The target was a bacterial HEPN domain-containing protein.

Target sequence: MEDEIKGLSQYRLEKAKLDLEAAKLNYENNLYSQSINRSCYAVFHAVRALLSYERFDSKKHSGIISYFNLNYINAGKIDKKFSKILMSAEKIRINTDYLDFYIVSKEDTKKQIENAEEFIIEIENFIKSNYK

Starting binder sequence: GLAALAKFIGMDEEDLEEWLAEIEEYLPPENYQDMMEELKNAKTAEEALEVLLFYYMIAAILKKSGGKMTPEEAKILIKVMRKQ

Here is the predicted structure of the unmutated complex.
């Protein structure tokens, strides 16, 4: 039972890392819209990897975000910087889902790769330090 | 206030202020007041966050339309897109 939770978390964290690698590859090929989407997917896979240890899941991003913010950010367990990264990823998702011709700059794309990488590192370190 | 709302939602106060400023830039004052009342009346953090995200979507559509779409039309568009 506990091994299933750890397995799900590891699977989601691996998916986050693969999305980050895809984001970097797309960026290198000047595919900025595709790259920024992958960075956002990476962030959400990473946060869901963390939340699996609480046996929490939601099909709504609002549920994922509110749980993370209340139980990790407001609880003082994770720095508020990472809430800003998660909220930024949601903002980007909204723009790409509802604005088909949303133009994404090279600089914004690079920033979101950096954000996703930083987020994954923090989540992985938090898991290692707080869960077995 | 802003601080109380930020705490209720679980957002950093400065981040919430940035979100609200971006929404206010493109959302007509009447609709902005509607959002603030809905945020105030939300019963859970998730509900409040959903209100914030919904009005952000409206503001984003209005921004992209160059002022040619009404808030009511943006709401209809959001509902249609959510069904797909």
């Amino acid at each position: 039972m506990e091994d299933e939770i750890k397995g799900l978390s590891q699977y989601r964290l691996e998916k986050a890392k693969l999305d980050l690698e895809a984001a970097k590859l797309n960026y290198e090929n000047n595919l900025y819209s595709q790259s920024i989407n992958r960075s956002c997917y990476a962030v959400f896979h990473a946060v869901r990897a963390l939340l699996s240890y609480e046996r929490f899941d939601s099909k709504k991003h609002s549920g994922i975000i509110s749980y993370f913010n209340l139980n990790y950010i407001n609880a003082g367990k994770i720095d508020k910087k990472f809430s800003k990264i998660l909220m930024s990823a949601e903002k980007i998702r909204i723009n790409t889902d509802y604005l088909d011709f949303y133009i994404v700059s090279k600089e914004d794309t690079k920033k979101q790769i950096e954000n996703a990488e930083e987020f994954i590192i923090e989540i992985e370190n938090f898991i290692k330090s707080n869960y077995k | 206030g802003l601080a109380a709302l930020a705490k209720f939602i679980g957002m950093d106060e400065e981040d919430l202020e940035e979100w609200l400023a971006e929404i206010e830039e493109y959302l007509p004052p009447e609709n902005y007041q509607d959002m603030m009342e809905e945020l105030k009346n939300a019963k859970t953090a998730e509900e409040a966050l959903e209100v914030l995200l919904f009005y952000y979507m409206i503001a984003a559509i209005l921004k992209k339309s160059g002022g040619k779409m009404t808030p009511e039309e943006a709401k209809i568009l959001i509902k249609v897109m959510r069904k797909q």

All structures and binding outcomes described here came from computational prediction, and none was measured experimentally.

## Mutant 1: E18R and E22L

The replacements E18R and E22L, both in binder helix 2, were computed to be unfavorable. The two glutamates had formed salt bridges with target K84 and K91, respectively. R18 instead placed a positive charge near K84, and L22 only grazed K91. Poorer charge complementarity probably contributed, although the replacements were not separated here. The starting design remained the parent sequence.

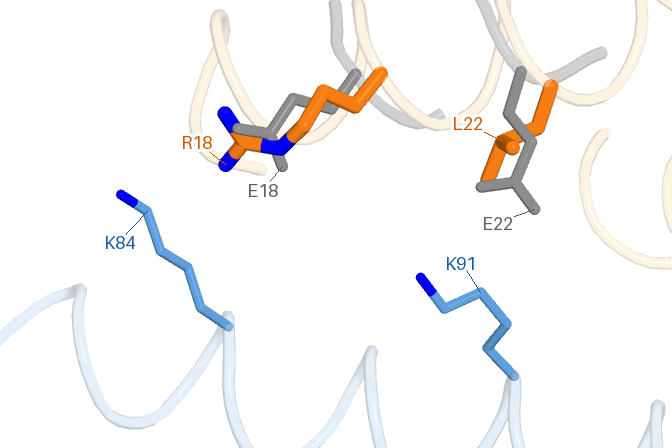
E18R and E22L are shown beside target K84 and K91, with old side chains in gray, new ones in orange and target residues in blue. Only one of the repeated predictions is pictured each time, with dashes for its possible hydrogen bonds; the text counts only contacts that most of the models share.

## Mutant 2: W19Y and M81V

Combining W19Y in helix 2 with M81V in helix 5 was computed to be strongly unfavorable. Like the tryptophan, Y19 lay against target M87 and K91, and it added a hydrogen bond to the M87 backbone. V81 still contacted target Y98. Elsewhere, salt bridges were rearranged and binder E46 lost its hydrogen bonds to target S62 and G63. The smaller side chains may have fitted less well, but the contacts did not clearly explain so large a penalty. Neither replacement was kept.

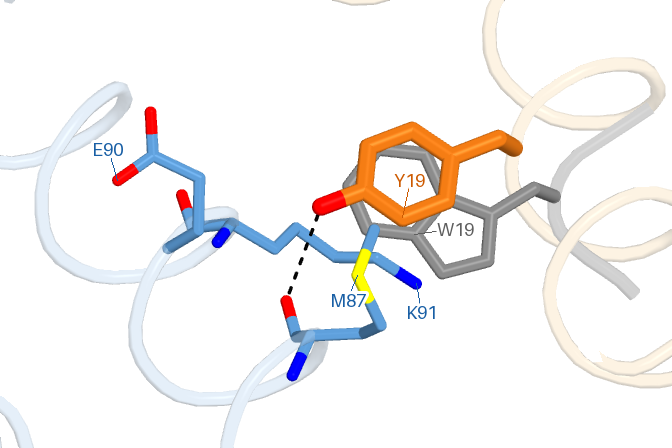
W19Y is shown with target M87, E90 and K91.

## Mutant 3: K64E

K64E, in helix 4, was computed to be favorable. The lysine had rested against target L99. The glutamate preserved that contact and added hydrogen bonds to the backbone of D100 and F101 in the same target loop. A carboxylate can accept hydrogen bonds from backbone amides, which a lysine side chain cannot, and this probably accounted for the gain. Binder A60 and I78 also came into contact with target L99 and Y98, respectively. This mutant became the parent sequence.

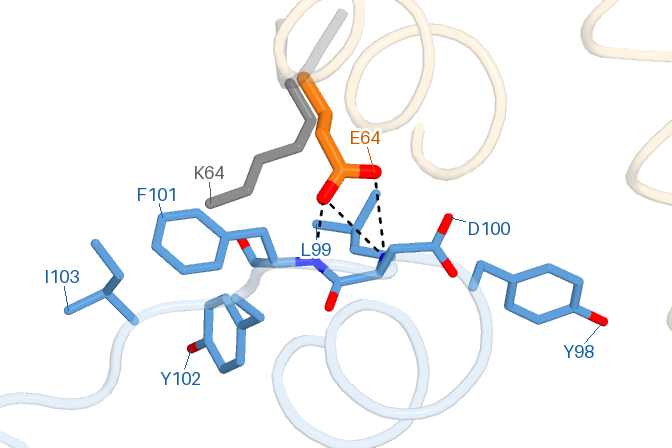
K64E is shown beside the target segment from Y98 to I103.

## Mutant 4: E22M and E46W

A strongly unfavorable effect was computed for E22M with E46W. M22 gave up the salt bridge to target K91 and found no stable partner. In helix 4, W46 kept a hydrogen bond to target S62 and gained contact with S66, but lost the glutamate's hydrogen bond to the G63 backbone. The interactions of binder G10 with target N69 and binder E18 with target K84 also disappeared. Either the lost acidic groups or the bulk of the indole could have been responsible, and the parent sequence was retained.

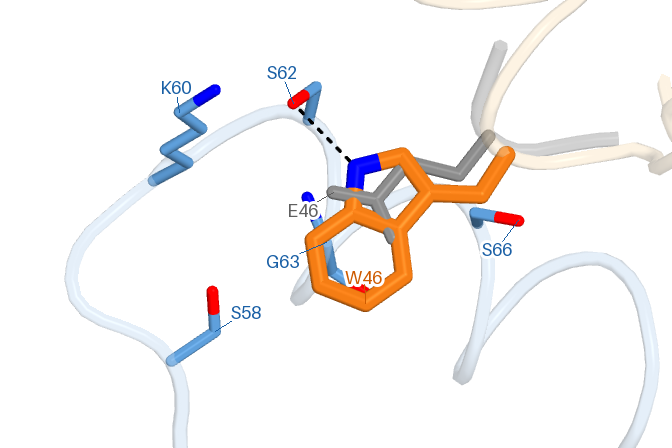
E46W is shown with target S58, K60, S62, G63 and S66.

## Mutant 5: A45G, L53F and M81L

Together, A45G and L53F in helix 4 and M81L in helix 5 were computed to be favorable. L53 had reached target E90 and I94, whereas F53 also covered S62, I65 and M87, suggesting that the ring filled this partly hydrophobic surface more completely. G45 traded the alanine's contact with target L70 for a marginal one with S66, and L81 stayed against target Y98. New hydrogen bonds linked the binder E46 backbone to target S66 and binder R82 to target Y98. F53 was a plausible source of the gain but was not tested alone. All three replacements were carried forward.

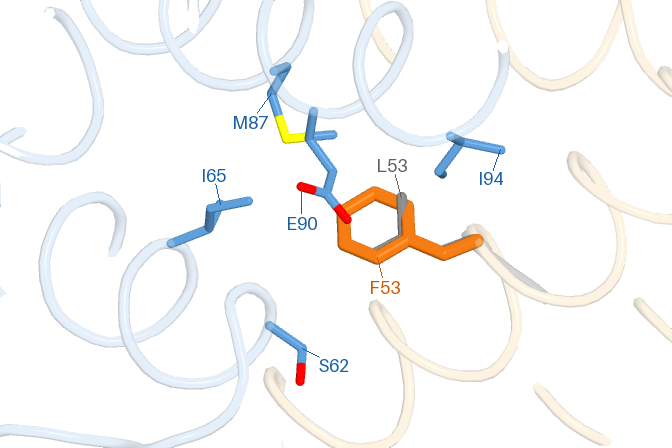
L53F is shown with target S62, I65, M87, E90 and I94.

## Mutant 6: I9T, E50D and I78V

The mutant carrying I9T, E50D and I78V was computed to be unfavorable. In helix 1, where I9 had scarcely reached the target, T9 formed a backbone hydrogen bond to target N69. D50, in helix 4, preserved the salt bridge to target K60 and the hydrogen bond to S62. The shorter V78, in helix 5, largely withdrew from target Y98, and binder E46 lost its hydrogen bonds to target S62 and G63. These losses may have outweighed the new bond. The parent sequence was unchanged.

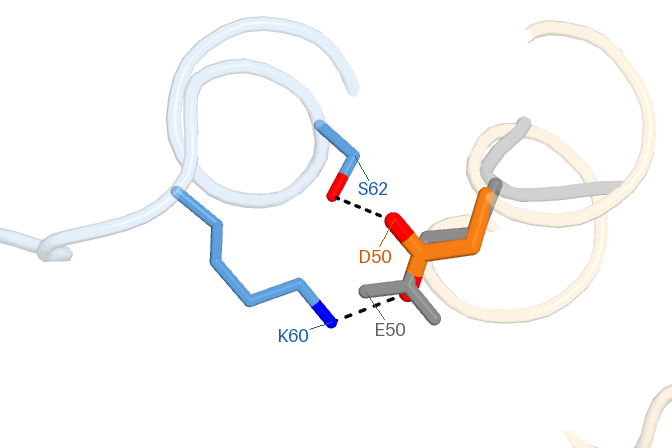
E50D is shown with target K60 and S62.

## Mutant 7: M57A and L81K

For M57A with L81K, the computed effect was favorable. A57, in helix 4, lost the methionine's contact with target I94 but remained against Y98. K81 also stayed against Y98, as the aliphatic part of a lysine can, and binder I61 joined this cluster. The smaller alanine may have let its neighbors settle around the tyrosine, although the contacts did not establish which replacement helped. Both entered the parent sequence.

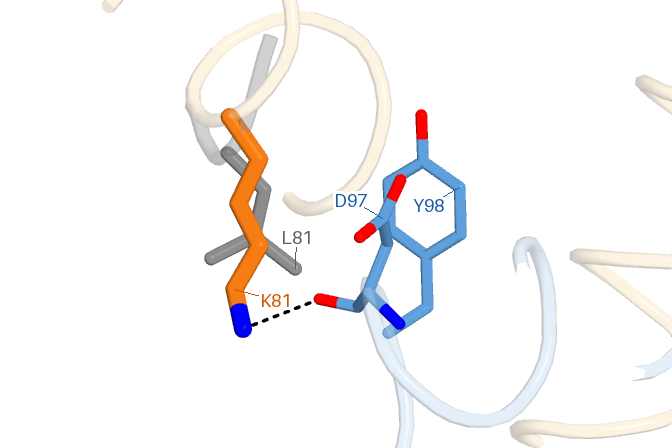
L81K is shown with target D97 and Y98.

## Mutant 8: E50D and E64Q

E50D paired with E64Q was computed to be essentially neutral. D50 again interacted with target K60 and S62, though with less surface contact at the serine. Q64 reproduced the glutamate's contacts with target L99 and F101 and its hydrogen bonds to the D100 and F101 backbone. This suggested that position 64 depended more on accepting hydrogen bonds than on negative charge. The replacements were not adopted.

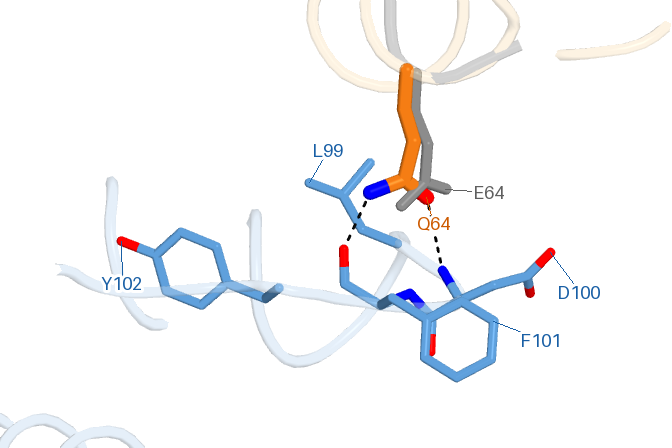
E64Q is shown with target L99, D100, F101 and Y102.

## Mutant 9: I9T and I61M

Little change was computed for I9T with I61M. Residue 9 remained at the fringe of target N69 and L70, and M61, in helix 4, lay against target Y98 as the isoleucine had. Since I9T and E50D had now each appeared in a neutral mutant, I78V became the likeliest, though unproven, cause of the penalty in mutant 6. The parent sequence was retained.

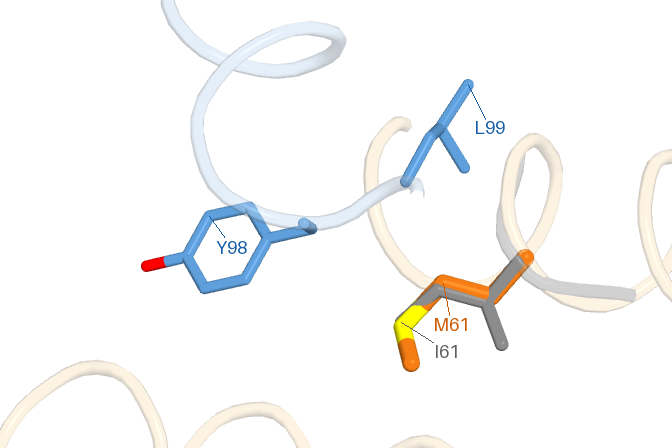
I61M is shown with target Y98 and L99.

## Mutant 10: E18K

On its own, E18K was computed to be about neutral. The salt bridge to target K84 was lost, and K18 made no persistent contact with the target. This ion pair therefore seemed dispensable, which pointed to E22L, or to arginine's close approach to K84, as the problem in mutant 1. E18 was kept.

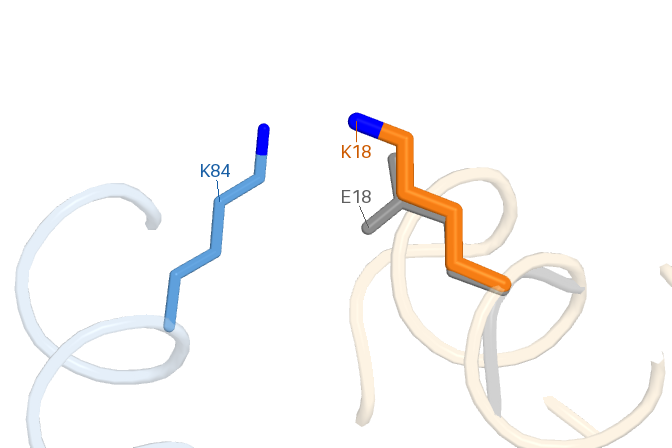
E18K is shown with target K84.

## Mutant 11: E46Y and F53Y

Introducing E46Y and F53Y was computed to be strongly unfavorable. Y46 lay against target K60, S62 and G63 but lacked the glutamate's hydrogen bonds to the latter two, and binder E50 lost its salt bridge to K60. Y53 touched the same residues as the phenylalanine, although its hydroxyl may have been costly to bury. As in mutant 4, an aromatic residue at 46 accompanied a large penalty without being tested alone. Both replacements were discarded.

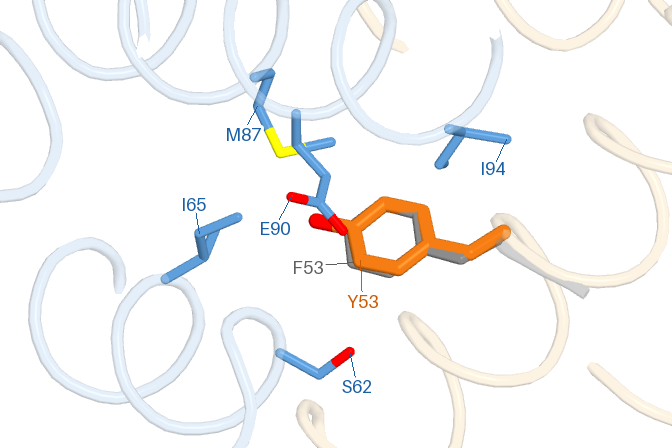
F53Y is shown with target S62, I65, M87, E90 and I94.

## Mutant 12: M11V

M11V, in the loop after helix 1, had no appreciable computed effect. Valine maintained the methionine's contact with target M87, so a smaller nonpolar side chain appeared sufficient there. The parent sequence kept M11.

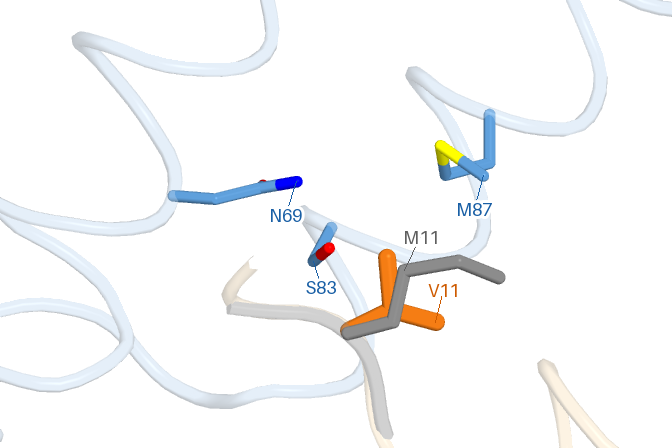
M11V is shown with target N69, S83 and M87.

## Mutant 13: L52H

The single replacement L52H, in helix 4, was computed to be strongly unfavorable. L52 had only brushed target M87, and H52 made no stable target contact. Binder F53 lost contact with target S62, and the salt bridge to target K84 shifted from binder E18 to D15. These modest changes did not account for the size of the effect. The leucine may instead have supported the binder's own hydrophobic core, where a polar imidazole would fit poorly. L52 was retained.

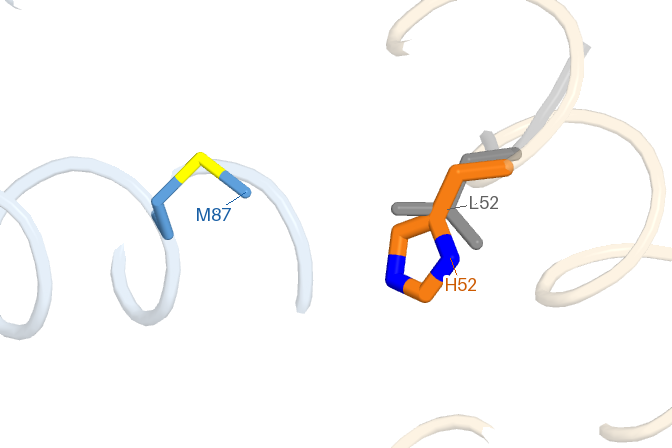
L52H is shown with target M87.

## Mutant 14: K7R

The computed outcome for K7R, in helix 1, was neutral. Both residues formed a hydrogen bond to target N74 through the binder backbone, an interaction that a conservative side-chain exchange would be expected to preserve. The parent sequence was unchanged.

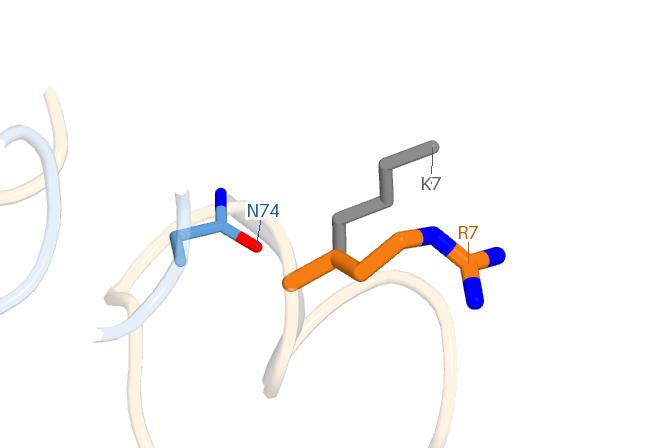
K7R is shown with target N74.

## Mutant 15: F53D, A60N and E64F

F53D, A60N and E64F, all in helix 4, were together computed to be strongly unfavorable. D53 lost the ring's contacts with target S62, I65 and M87 and brought a negative charge close to E90. N60 made only slight contact with target N95 and L99, whereas the alanine had sat against L99. F64 still touched L99 but had no side-chain acceptor for the D100 and F101 backbone. Lost nonpolar contact, repulsion and missing hydrogen bonds could all have contributed. None of the replacements was kept.

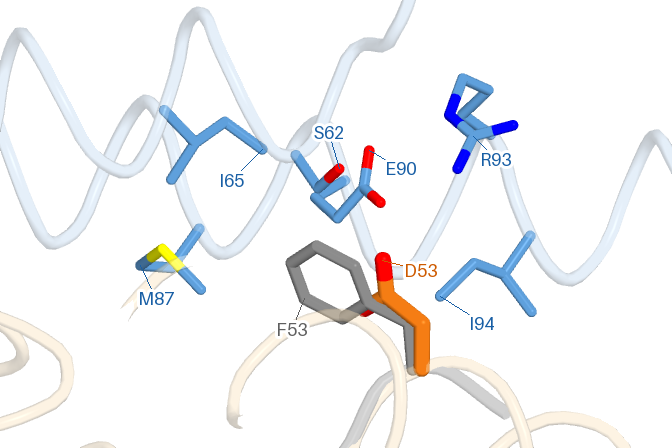
F53D is shown with target S62, I65, M87, E90, R93 and I94.

## Mutant 16: E18I, A60S and E64L

An unfavorable effect was computed for E18I, A60S and E64L in combination. I18 lost the salt bridge to target K84, and S60 exchanged contact with target L99 for a hydrogen bond to N95. L64 remained against L99 but lost the F101 contact and the hydrogen bonds to the loop backbone. Because E18K had been tolerated, the loss at position 64 was a likelier explanation than the missing salt bridge, although A60S could not be excluded. The parent sequence was retained.

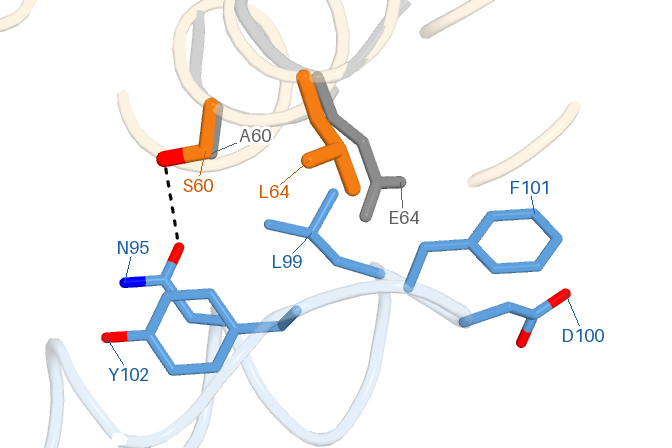
E64L and A60S are shown with target N95, L99, D100, F101 and Y102.

## Final design and target preferences

The best design was mutant 7, which differed from the start by A45G, L53F, M57A, K64E and M81K. Its predicted binding was far more favorable than that of the starting design, and its interface was modelled with confidence.

Final binder sequence: GLAALAKFIGMDEEDLEEWLAEIEEYLPPENYQDMMEELKNAKTGEEALEVLFFYYAIAAILKESGGKMTPEEAKILIKVKRKQ

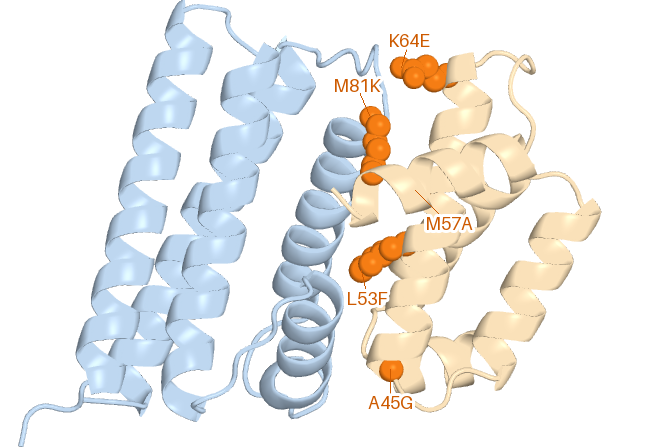
The final complex is shown with the target in pale blue, the binder in pale orange and the side chains that differ from the start as orange spheres.

The predictions favored an interface built mainly on binder helix 4. The clearest preference was for a hydrogen-bond acceptor at position 64, glutamate or glutamine, facing the backbone of target D100 and F101. The best designs also placed phenylalanine at 53 against target I65, M87 and I94, and surrounded target Y98 and L99 with binder A57, A60, I61, I78, K81 and R82. Around target K60, S62 and G63, they kept glutamate at 46 and an acidic residue at 50. Binder W19 covered target M87 and K91, while E22 paired with K91. Positions 7, 9, 11, 18 and 61 tolerated the replacements made in the neutral mutants.

The predictions disfavored histidine in place of L52, despite that residue's slight target contact, and lysine at 64. On weaker evidence from combined replacements, they also argued against aromatic residues at 46, aspartate or tyrosine at 53, nonpolar residues at 22 or 64, and smaller side chains at 19 or 78.